Substitutions in a nanobody against a Kaistella antarctica sorting domain

The target is the Por secretion system C-terminal sorting domain from Kaistella antarctica.

Target sequence: MLSNGSSIKSNLIIYRDGNDFVLKSNSKIITGLEVYDASGRLLIQLKPNQKETRIDASAFVNGTYVLRIDQEGTLVTKKIIK

Starting nanobody, numbered sequentially like the target: QVQLVESGGGVVQTGDSLMLSCTVSGHIFSTDAMGWFRQTPRKQREFVAAISPDGLLTIYGNSVKGRFTVSRDNAKNMVYLRMNSLKPEDTAVYFCAVNTDDDVDYSSPEGYAYWGQGTQVTVSS

In silico complex, binder last:
């Protein structure tokens, strides 16, 4: 039985915790993570290989950040507003 | 349309527990994440907690982590916030909200389109 689709979209939460960006996944591990600023500059690139990842964003200016997230081959894009 | 009604607020003492409820009516509850926010008169709305549509992922603001628990009952269209070890700093109007933009981080109010009227919690010292 294939489980591609909408349930994967609900299994990843991103949020701010103080000056940190936090990603939590329910089922799949986060195998890749890229953080871009609003101008498209790559700021951070990680291979966390775990279900929860925390990024220290204390040096980031206020604004919108784009996260490209790889969950075991499934690519998603999210944004965080600082 | 979508309506959210918070209940369970009141005046309590430092160290007490309280449970807030939010009843959601409309078409979108069981497929949407839910959030709790709070506001005092002089501050912007502060993120408190959020819960994924299936209830399996929960997140908390730093000031409440370890003390508050969010849960949901999709069969009853209810979301709950249990608040333990209350402090005077927890005094605020508490709002529940429906997250309608899954691409925006759950701690940002911009991802929430529907809000309740709020319920007052006052914690006496």
């Amino acid at each position: 039985m294939l489980s591609n689709g909408s349930s994967i979209k609900s299994n990843l939460i991103i949020y701010r915790d103080g000056n940190d960006f936090v990603l939590k996944s329910n089922s799949k591990i986060i195998t890749g993570l890229e953080v871009y600023d609003a101008s498209g500059r790559l700021l951070i690139q990680l291979k966390p290989n775990q279900k929860e990842t925390r990024i220290d964003a204390s040096a980031f200016v206020n604004g919108t950040y784009v996260l490209r997230i790889d969950q075991e081959g499934t690519l998603v894009t999210k944004k965080i507003i600082k | 349309q979508v309506q959210l009604v918070e209940s369970g607020g009141g005046v309590v003492q430092t160290g007490d527990s309280l449970m807030l409820s939010c009843t959601v009516s409309g078409h979108i509850f069981s497929t949407d994440a839910m959030g709790w926010f709070r506001q005092t008169p002089r501050k912007q709305r502060e993120f408190v907690a959020a819960i994924s549509p299936d209830g399996l992922l929960t997140i908390y603001g730093n000031s409440v982590k370890g003390r508050f628990t969010v849960s949901r009952d999709n069969a009853k269209n209810m979301v709950y916030l249990r608040m333990n070890s209350l402090k005077p700093e927890d005094t605020a109007v508490y709002f529940c909200a429906v997250n309608t933009d899954d691409d925006v981080d759950y701690s940002s109010p911009e991802g929430y389109a529907y809000w309740g009227q709020g319920t007052q919690v006052t914690v006496s010292s």

All structures and binding outcomes described here come from computational prediction, and none is measured.

1. Changing Asp103 to Asn in the nanobody's CDR3 leaves predicted binding essentially unchanged. Both residues form a backbone-to-backbone hydrogen bond with target Lys79, an interaction that does not require a charged side chain. The starting design remains the reference, against which each new design is built and compared.

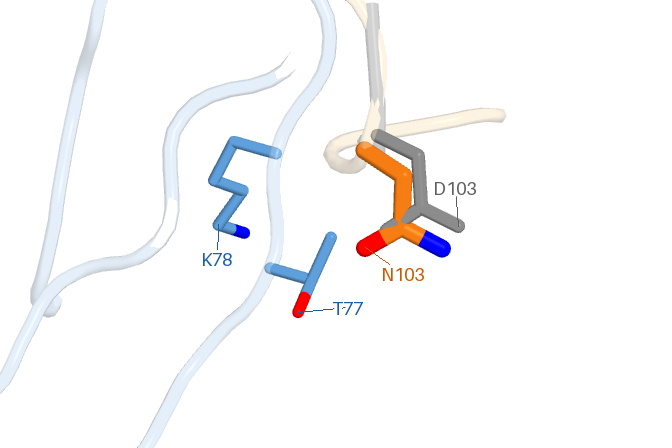
Asp103 to Asn beside target Thr77 and Lys78, with the old side chain in gray, the new one in orange and target residues in blue. These views use one predicted model apiece and draw its polar contacts as dashes; the text follows the consensus of the predictions, so the two can differ.

2. Ile28 to Thr in CDR1, together with Ser52 to Thr, Pro53 to Ser and Leu56 to Asp in CDR2, gives a predicted gain. Thr52 rests against target Ile13, which serine only grazed, perhaps thanks to its added methyl group. Position 53 trades contact with target Ser10 for a faint one with Lys9, position 56 loosens its contact with target Asn26, and position 28 stays off the interface. No substitution can be credited individually, and all four pass into the new reference.

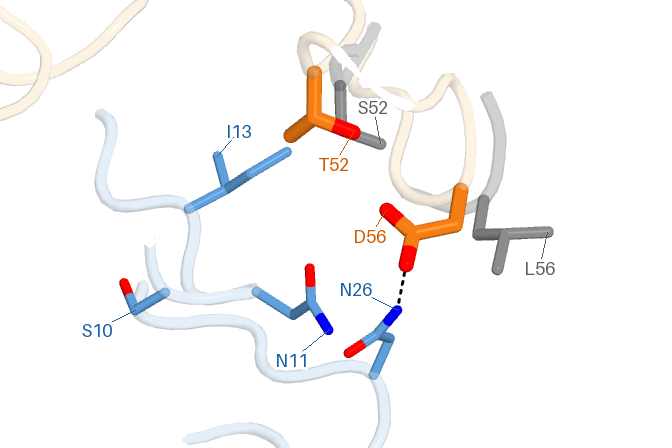
Ser52 to Thr and Leu56 to Asp, with target Ser10, Asn11, Ile13 and Asn26.

3. Asp105 to Gly, in CDR3, causes a large predicted loss. The aspartate lies against target Ile14, Tyr15 and Ile80, pairs its backbone with that of Lys79, and hydrogen-bonds to the backbone of Ile81. With glycine, no reliable complex is predicted. Removing the side chain probably takes away an anchor while making the loop more flexible.

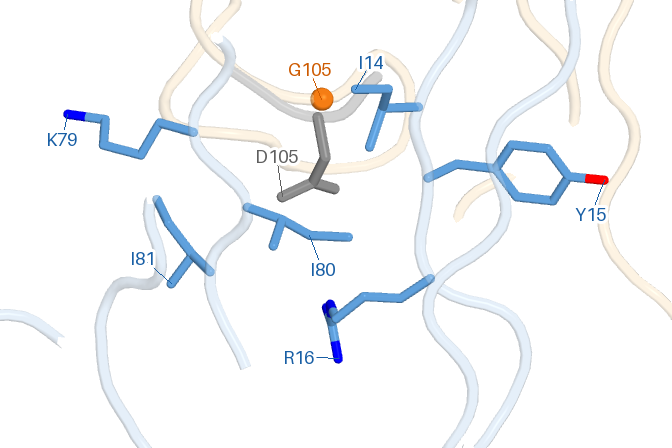
Asp105 to Gly, laid onto the earlier design's pose, with target Ile14, Tyr15, Arg16, Lys79, Ile80 and Ile81.

4. With Ala113 to Gly in CDR3, predicted binding is improved. Neither residue makes lasting contact with the target, so the contacts do not explain the gain, although glycine might let the loop settle more easily. This design becomes the reference.

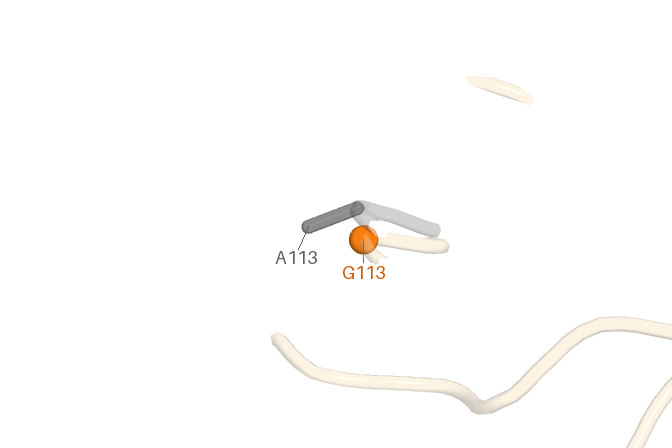
Ala113 to Gly, with no target residue close enough to be drawn.

5. Combining Ser53 to Pro and Asp54 to Lys in CDR2 with Asp105 to Glu and Tyr106 to Phe in CDR3 sharply reduces predicted binding. The design has no dependable placement on the target. In the reference, Tyr106 hydrogen-bonds to target Ser10, touches Ile13 and pairs with the backbone of Ile14. Phenylalanine lacks its hydroxyl, glutamate lengthens the side chain at 105, and Lys54 would bring positive charge near target Lys9. Any of these could contribute, and none is kept.

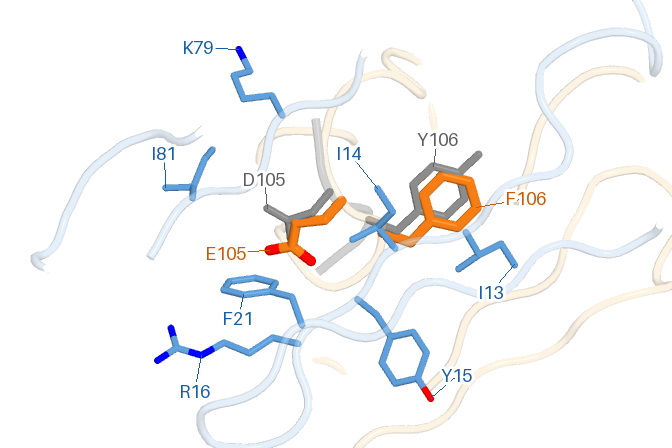
Asp105 to Glu and Tyr106 to Phe, with target Ile13, Ile14, Tyr15, Arg16, Phe21, Lys79 and Ile81.

6. Asp54 to Glu, Asp105 to Phe, Ser107 to Trp and Ser108 to Leu together produce a large predicted loss, with no trustworthy model of the complex. In the reference's CDR3, Ser107 touches target Tyr15 and hydrogen-bonds to the backbone of Arg16, while Ser108 brushes Ile81. Bulky residues may crowd this stretch, though replacing Asp105 could be enough by itself.

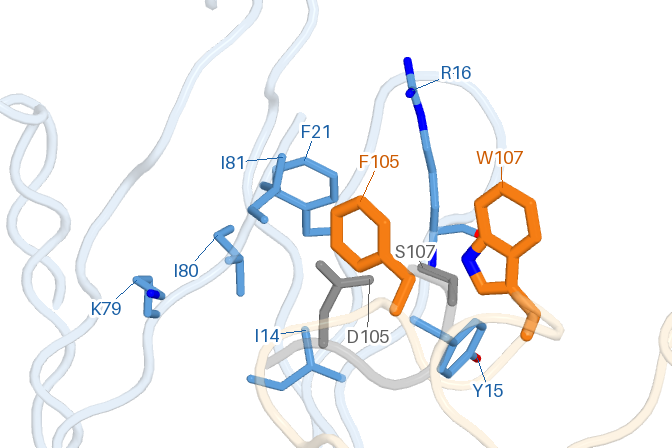
Asp105 to Phe and Ser107 to Trp, with target Ile14, Tyr15, Arg16, Phe21, Lys79, Ile80 and Ile81.

7. Predicted binding is reduced by Asp103 to Gly. The backbone hydrogen bond to target Lys79 survives, but the salt bridge that Asp103 makes with target Lys78 in this reference is lost. Asparagine was tolerated in the starting design, where that bridge came from nanobody Asp102, so the cost may reflect backbone flexibility as well as lost charge. Asp103 stays.

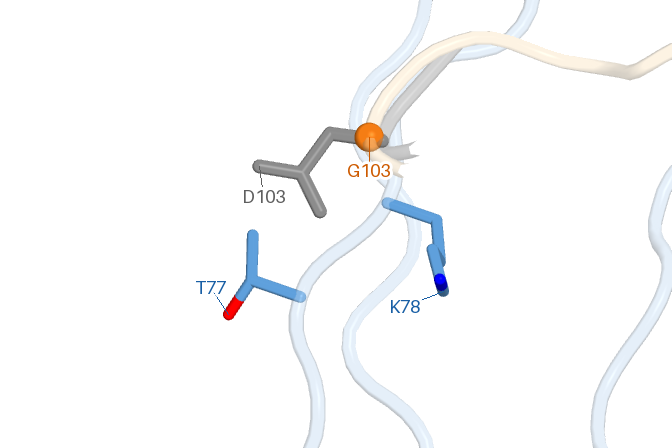
Asp103 to Gly, with target Thr77 and Lys78.

8. Leu57 to Asn and Ile59 to Leu in CDR2, made with Asp105 to Glu and Ser107 to Ile in CDR3, lead to a large predicted loss. The bound arrangement becomes uncertain. In the reference, Leu57 covers target Ile13 and Asn26, and Ile59 covers Ile13 and Tyr15. Asparagine would make that patch more polar and Ile107 has no hydroxyl to offer, but their effects cannot be separated from the change at 105.

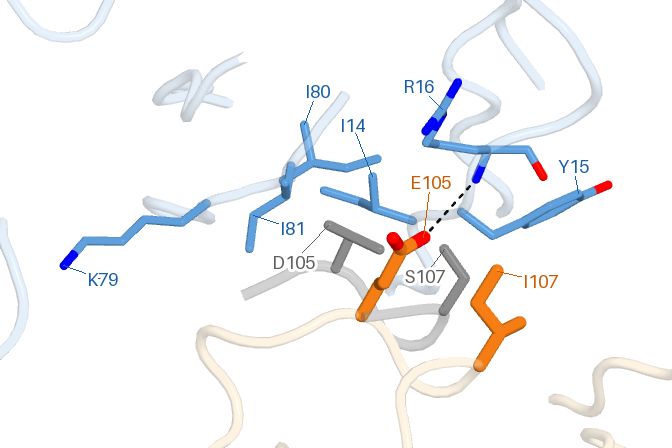
Asp105 to Glu and Ser107 to Ile, with target Ile14, Tyr15, Arg16, Lys79, Ile80 and Ile81.

9. Asp105 to Asn, on its own, greatly reduces predicted binding. Although asparagine has nearly the same shape, the design no longer docks convincingly. This suggests that the carboxylate itself matters, perhaps as a strong hydrogen-bond acceptor for the backbone of target Ile81. The reference retains Asp105.

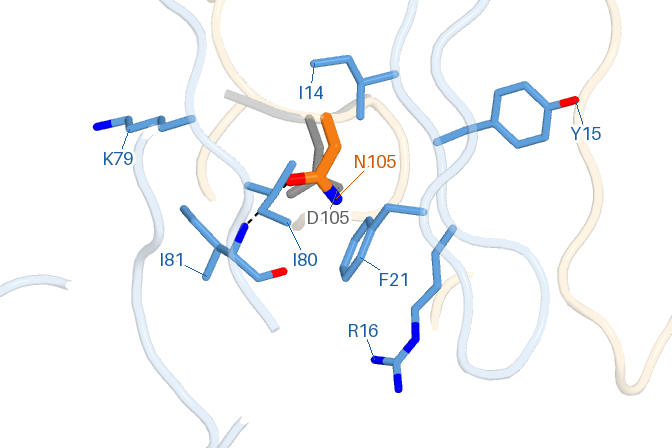
Asp105 to Asn, with target Ile14, Tyr15, Arg16, Phe21, Lys79, Ile80 and Ile81.

10. Leu57 to Phe, in CDR2, brings a large predicted gain. Leucine touched target Ile13 and Asn26, whereas the ring spans Ile13, Tyr15 and Lys24. A broad aromatic face plausibly suits this surface of branched, aromatic and long aliphatic side chains. Nanobody Thr52 loses contact with target Ser10 and Ile13, and Ile59 with Ile13, while Asp105 now reaches target Phe21 and Ser107 leans against Arg16. The design is adopted as the reference.

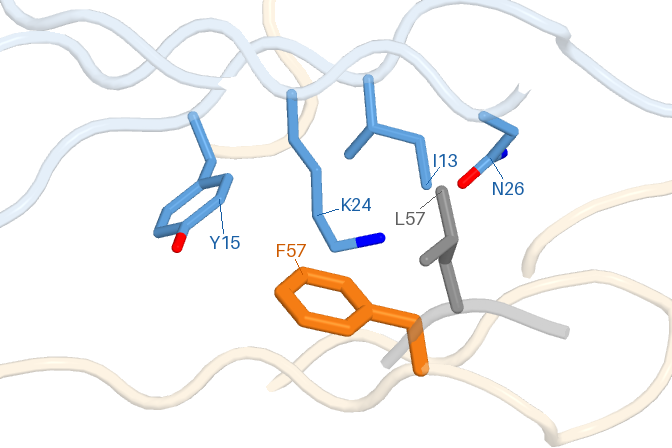
Leu57 to Phe, with target Ile13, Tyr15, Lys24 and Asn26.

11. A design carrying Thr31 to Ser, Phe57 to Gln, Tyr106 to Leu and Ser108 to Gly shows a large predicted loss. The nanobody shifts on the target. Gln57 keeps contact with target Ile13 and hydrogen-bonds to Asn26 but gives up Tyr15 and Lys24, and Gly108 lets go of target Ile81. Leu106 preserves the tyrosine's contacts, and Ser31, in CDR1, stays clear of the target. New polar contacts, including one from nanobody Asn62 to target Asp17, apparently cannot offset the lost packing.

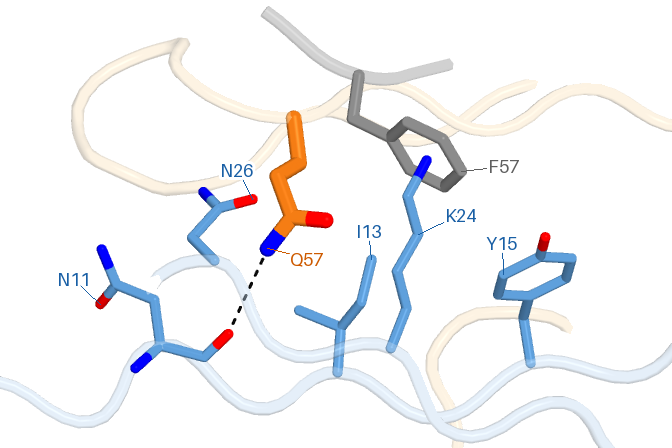
Phe57 to Gln, with target Asn11, Ile13, Tyr15, Lys24 and Asn26.

12. Substituting Asp105 to Ile lowers predicted binding steeply, leaving no credible bound structure. The aspartate's neighbors, target Ile14, Phe21 and Ile80, are hydrophobic and might seem to invite isoleucine. Its side chain cannot hydrogen-bond to the backbone of target Ile81, however, and the site appears to need that polar interaction.

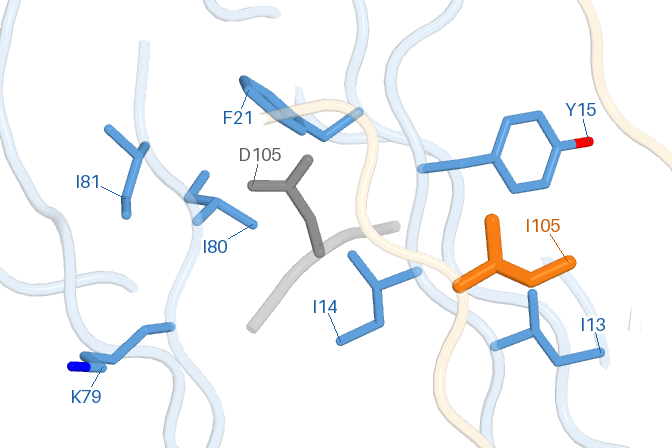
Asp105 to Ile, laid onto the earlier design's pose, with target Ile13, Ile14, Tyr15, Phe21, Lys79, Ile80 and Ile81.

13. Ser108 to Gly alone results in a large predicted loss. Contact with target Ile81 disappears, Asp105 parts from target Phe21, and Phe57 moves from target Tyr15 toward Asn26. The small serine thus seems to help seat the whole interface. This substitution could also account for much of the loss in design 11.

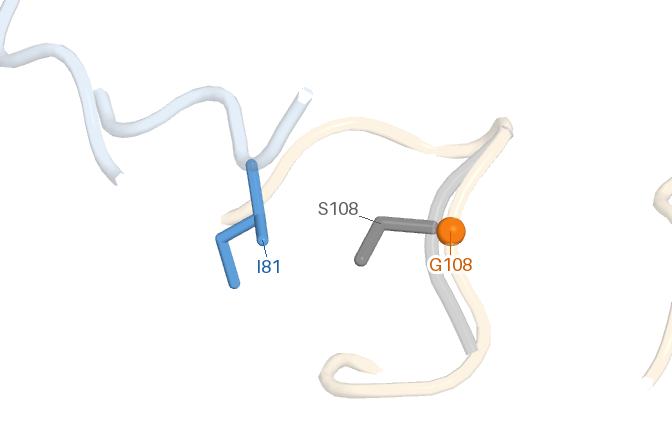
Ser108 to Gly, with target Ile81.

14. For Thr31 to Val in CDR1, the outcome is a predicted loss. Valine touches target Ser6, where threonine had no persistent partner, and nanobody Ile59 and Asn62 gain contacts with target Ile13 and Asp17, respectively. Yet Phe57 again leaves target Tyr15 for Asn26, which may cost more than the additions are worth. Thr31 is retained.

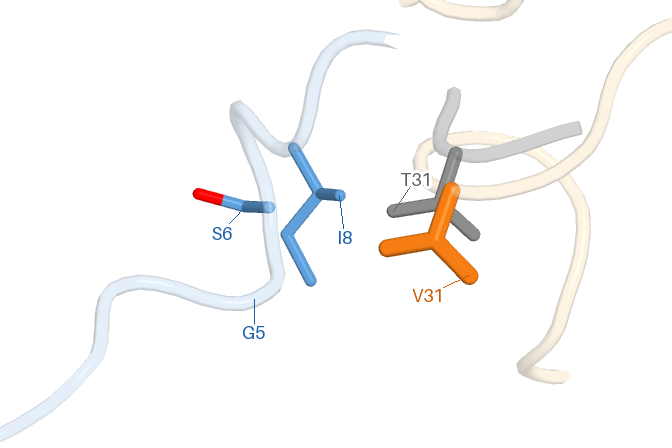
Thr31 to Val, with target Gly5, Ser6 and Ile8.

15. Val104 to Ser, in CDR3, strongly reduces predicted binding. Valine only skims target Lys79 and Ile81, so direct contacts hardly explain why the complex can no longer be modelled with confidence. Its branched side chain may favor the extended backbone that lets the flanking Asp103 and Asp105 pair with the target strand.

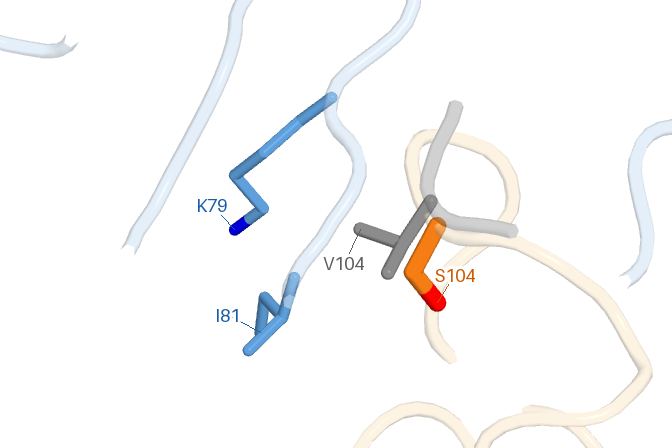
Val104 to Ser, with target Lys79 and Ile81.

16. Thr58 to Gln makes no appreciable difference to predicted binding. Although this CDR2 position lies between the contacting Phe57 and Ile59, neither threonine nor glutamine engages the target, probably because the side chain points away. The reference keeps Thr58.

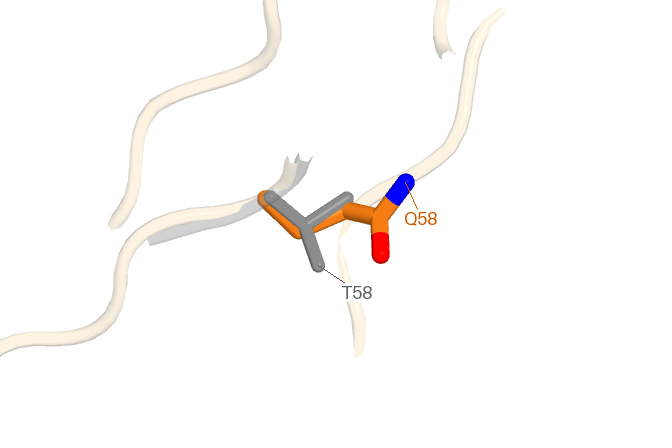
Thr58 to Gln, with no target residue near enough to be drawn.

17. A large predicted loss follows Ser108 to Met. Serine sits against target Ile81, whereas the methionine design finds no well-defined position on the target. Taken with the glycine result, this suggests a snug site that needs a side chain but has little room for a long one.

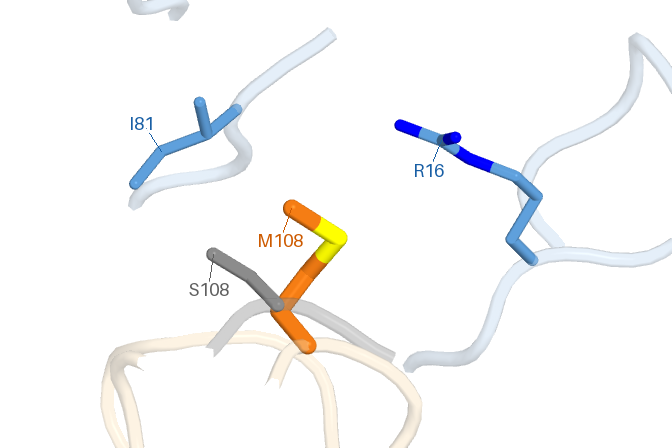
Ser108 to Met, with target Arg16 and Ile81.

18. When Thr31 to Asp, Ser53 to Arg, Val104 to Ile and Ser107 to Ala are combined, predicted binding is much reduced. Asp31 and Arg53 stay off the target, and Ile104 makes firmer contact with target Lys79. Ala107 loses the hydrogen bond to the backbone of target Arg16, while Phe57 slips off target Tyr15 and Asp105 off Phe21. The missing hydroxyl is a plausible cause, but it is not tested alone.

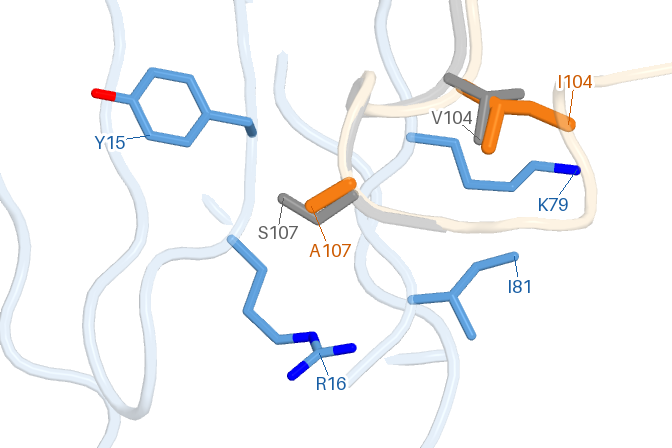
Ser107 to Ala and Val104 to Ile, with target Tyr15, Arg16, Lys79 and Ile81.

The best design overall is design 10, which carries Ile28 to Thr, Ser52 to Thr, Pro53 to Ser, Leu56 to Asp, Leu57 to Phe and Ala113 to Gly. Its interface is modelled with confidence, and its predicted binding is far better than that of the starting nanobody.

Final sequence: QVQLVESGGGVVQTGDSLMLSCTVSGHTFSTDAMGWFRQTPRKQREFVAAITSDGDFTIYGNSVKGRFTVSRDNAKNMVYLRMNSLKPEDTAVYFCAVNTDDDVDYSSPEGYGYWGQGTQVTVSS

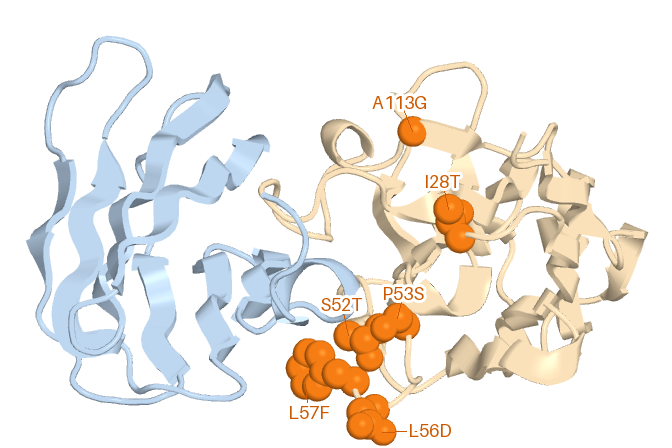
The whole final complex, with the target in pale blue, the nanobody in pale orange and the side chains that differ from the start as orange spheres.

Against this target, the predictions favor a CDR3 whose backbone pairs with target Lys79 and Ile14. Nanobody position 105 calls for aspartate, which hydrogen-bonds to the backbone of target Ile81. Branched Val104 and small Ser108 support it, and Asp103 adds a salt bridge to target Lys78. Tyr106 and Ser107, which bond to the backbones of target Ile14 and Arg16, are worth keeping, though they are changed only in combinations.

In CDR2, the predictions favor an aromatic ring at position 57, lying across target Ile13, Tyr15 and Lys24, with Ile59 alongside. The final model also pairs nanobody Asp54 and Asp56 with target Lys9, and framework Lys65 with target Asp17, although the separate value of these salt bridges is unknown. The changes to avoid are any of the tested replacements for Asp105, glycine at 103 or 108, serine at 104, a long side chain at 108, and new peripheral contacts that coincide with Phe57 leaving target Tyr15.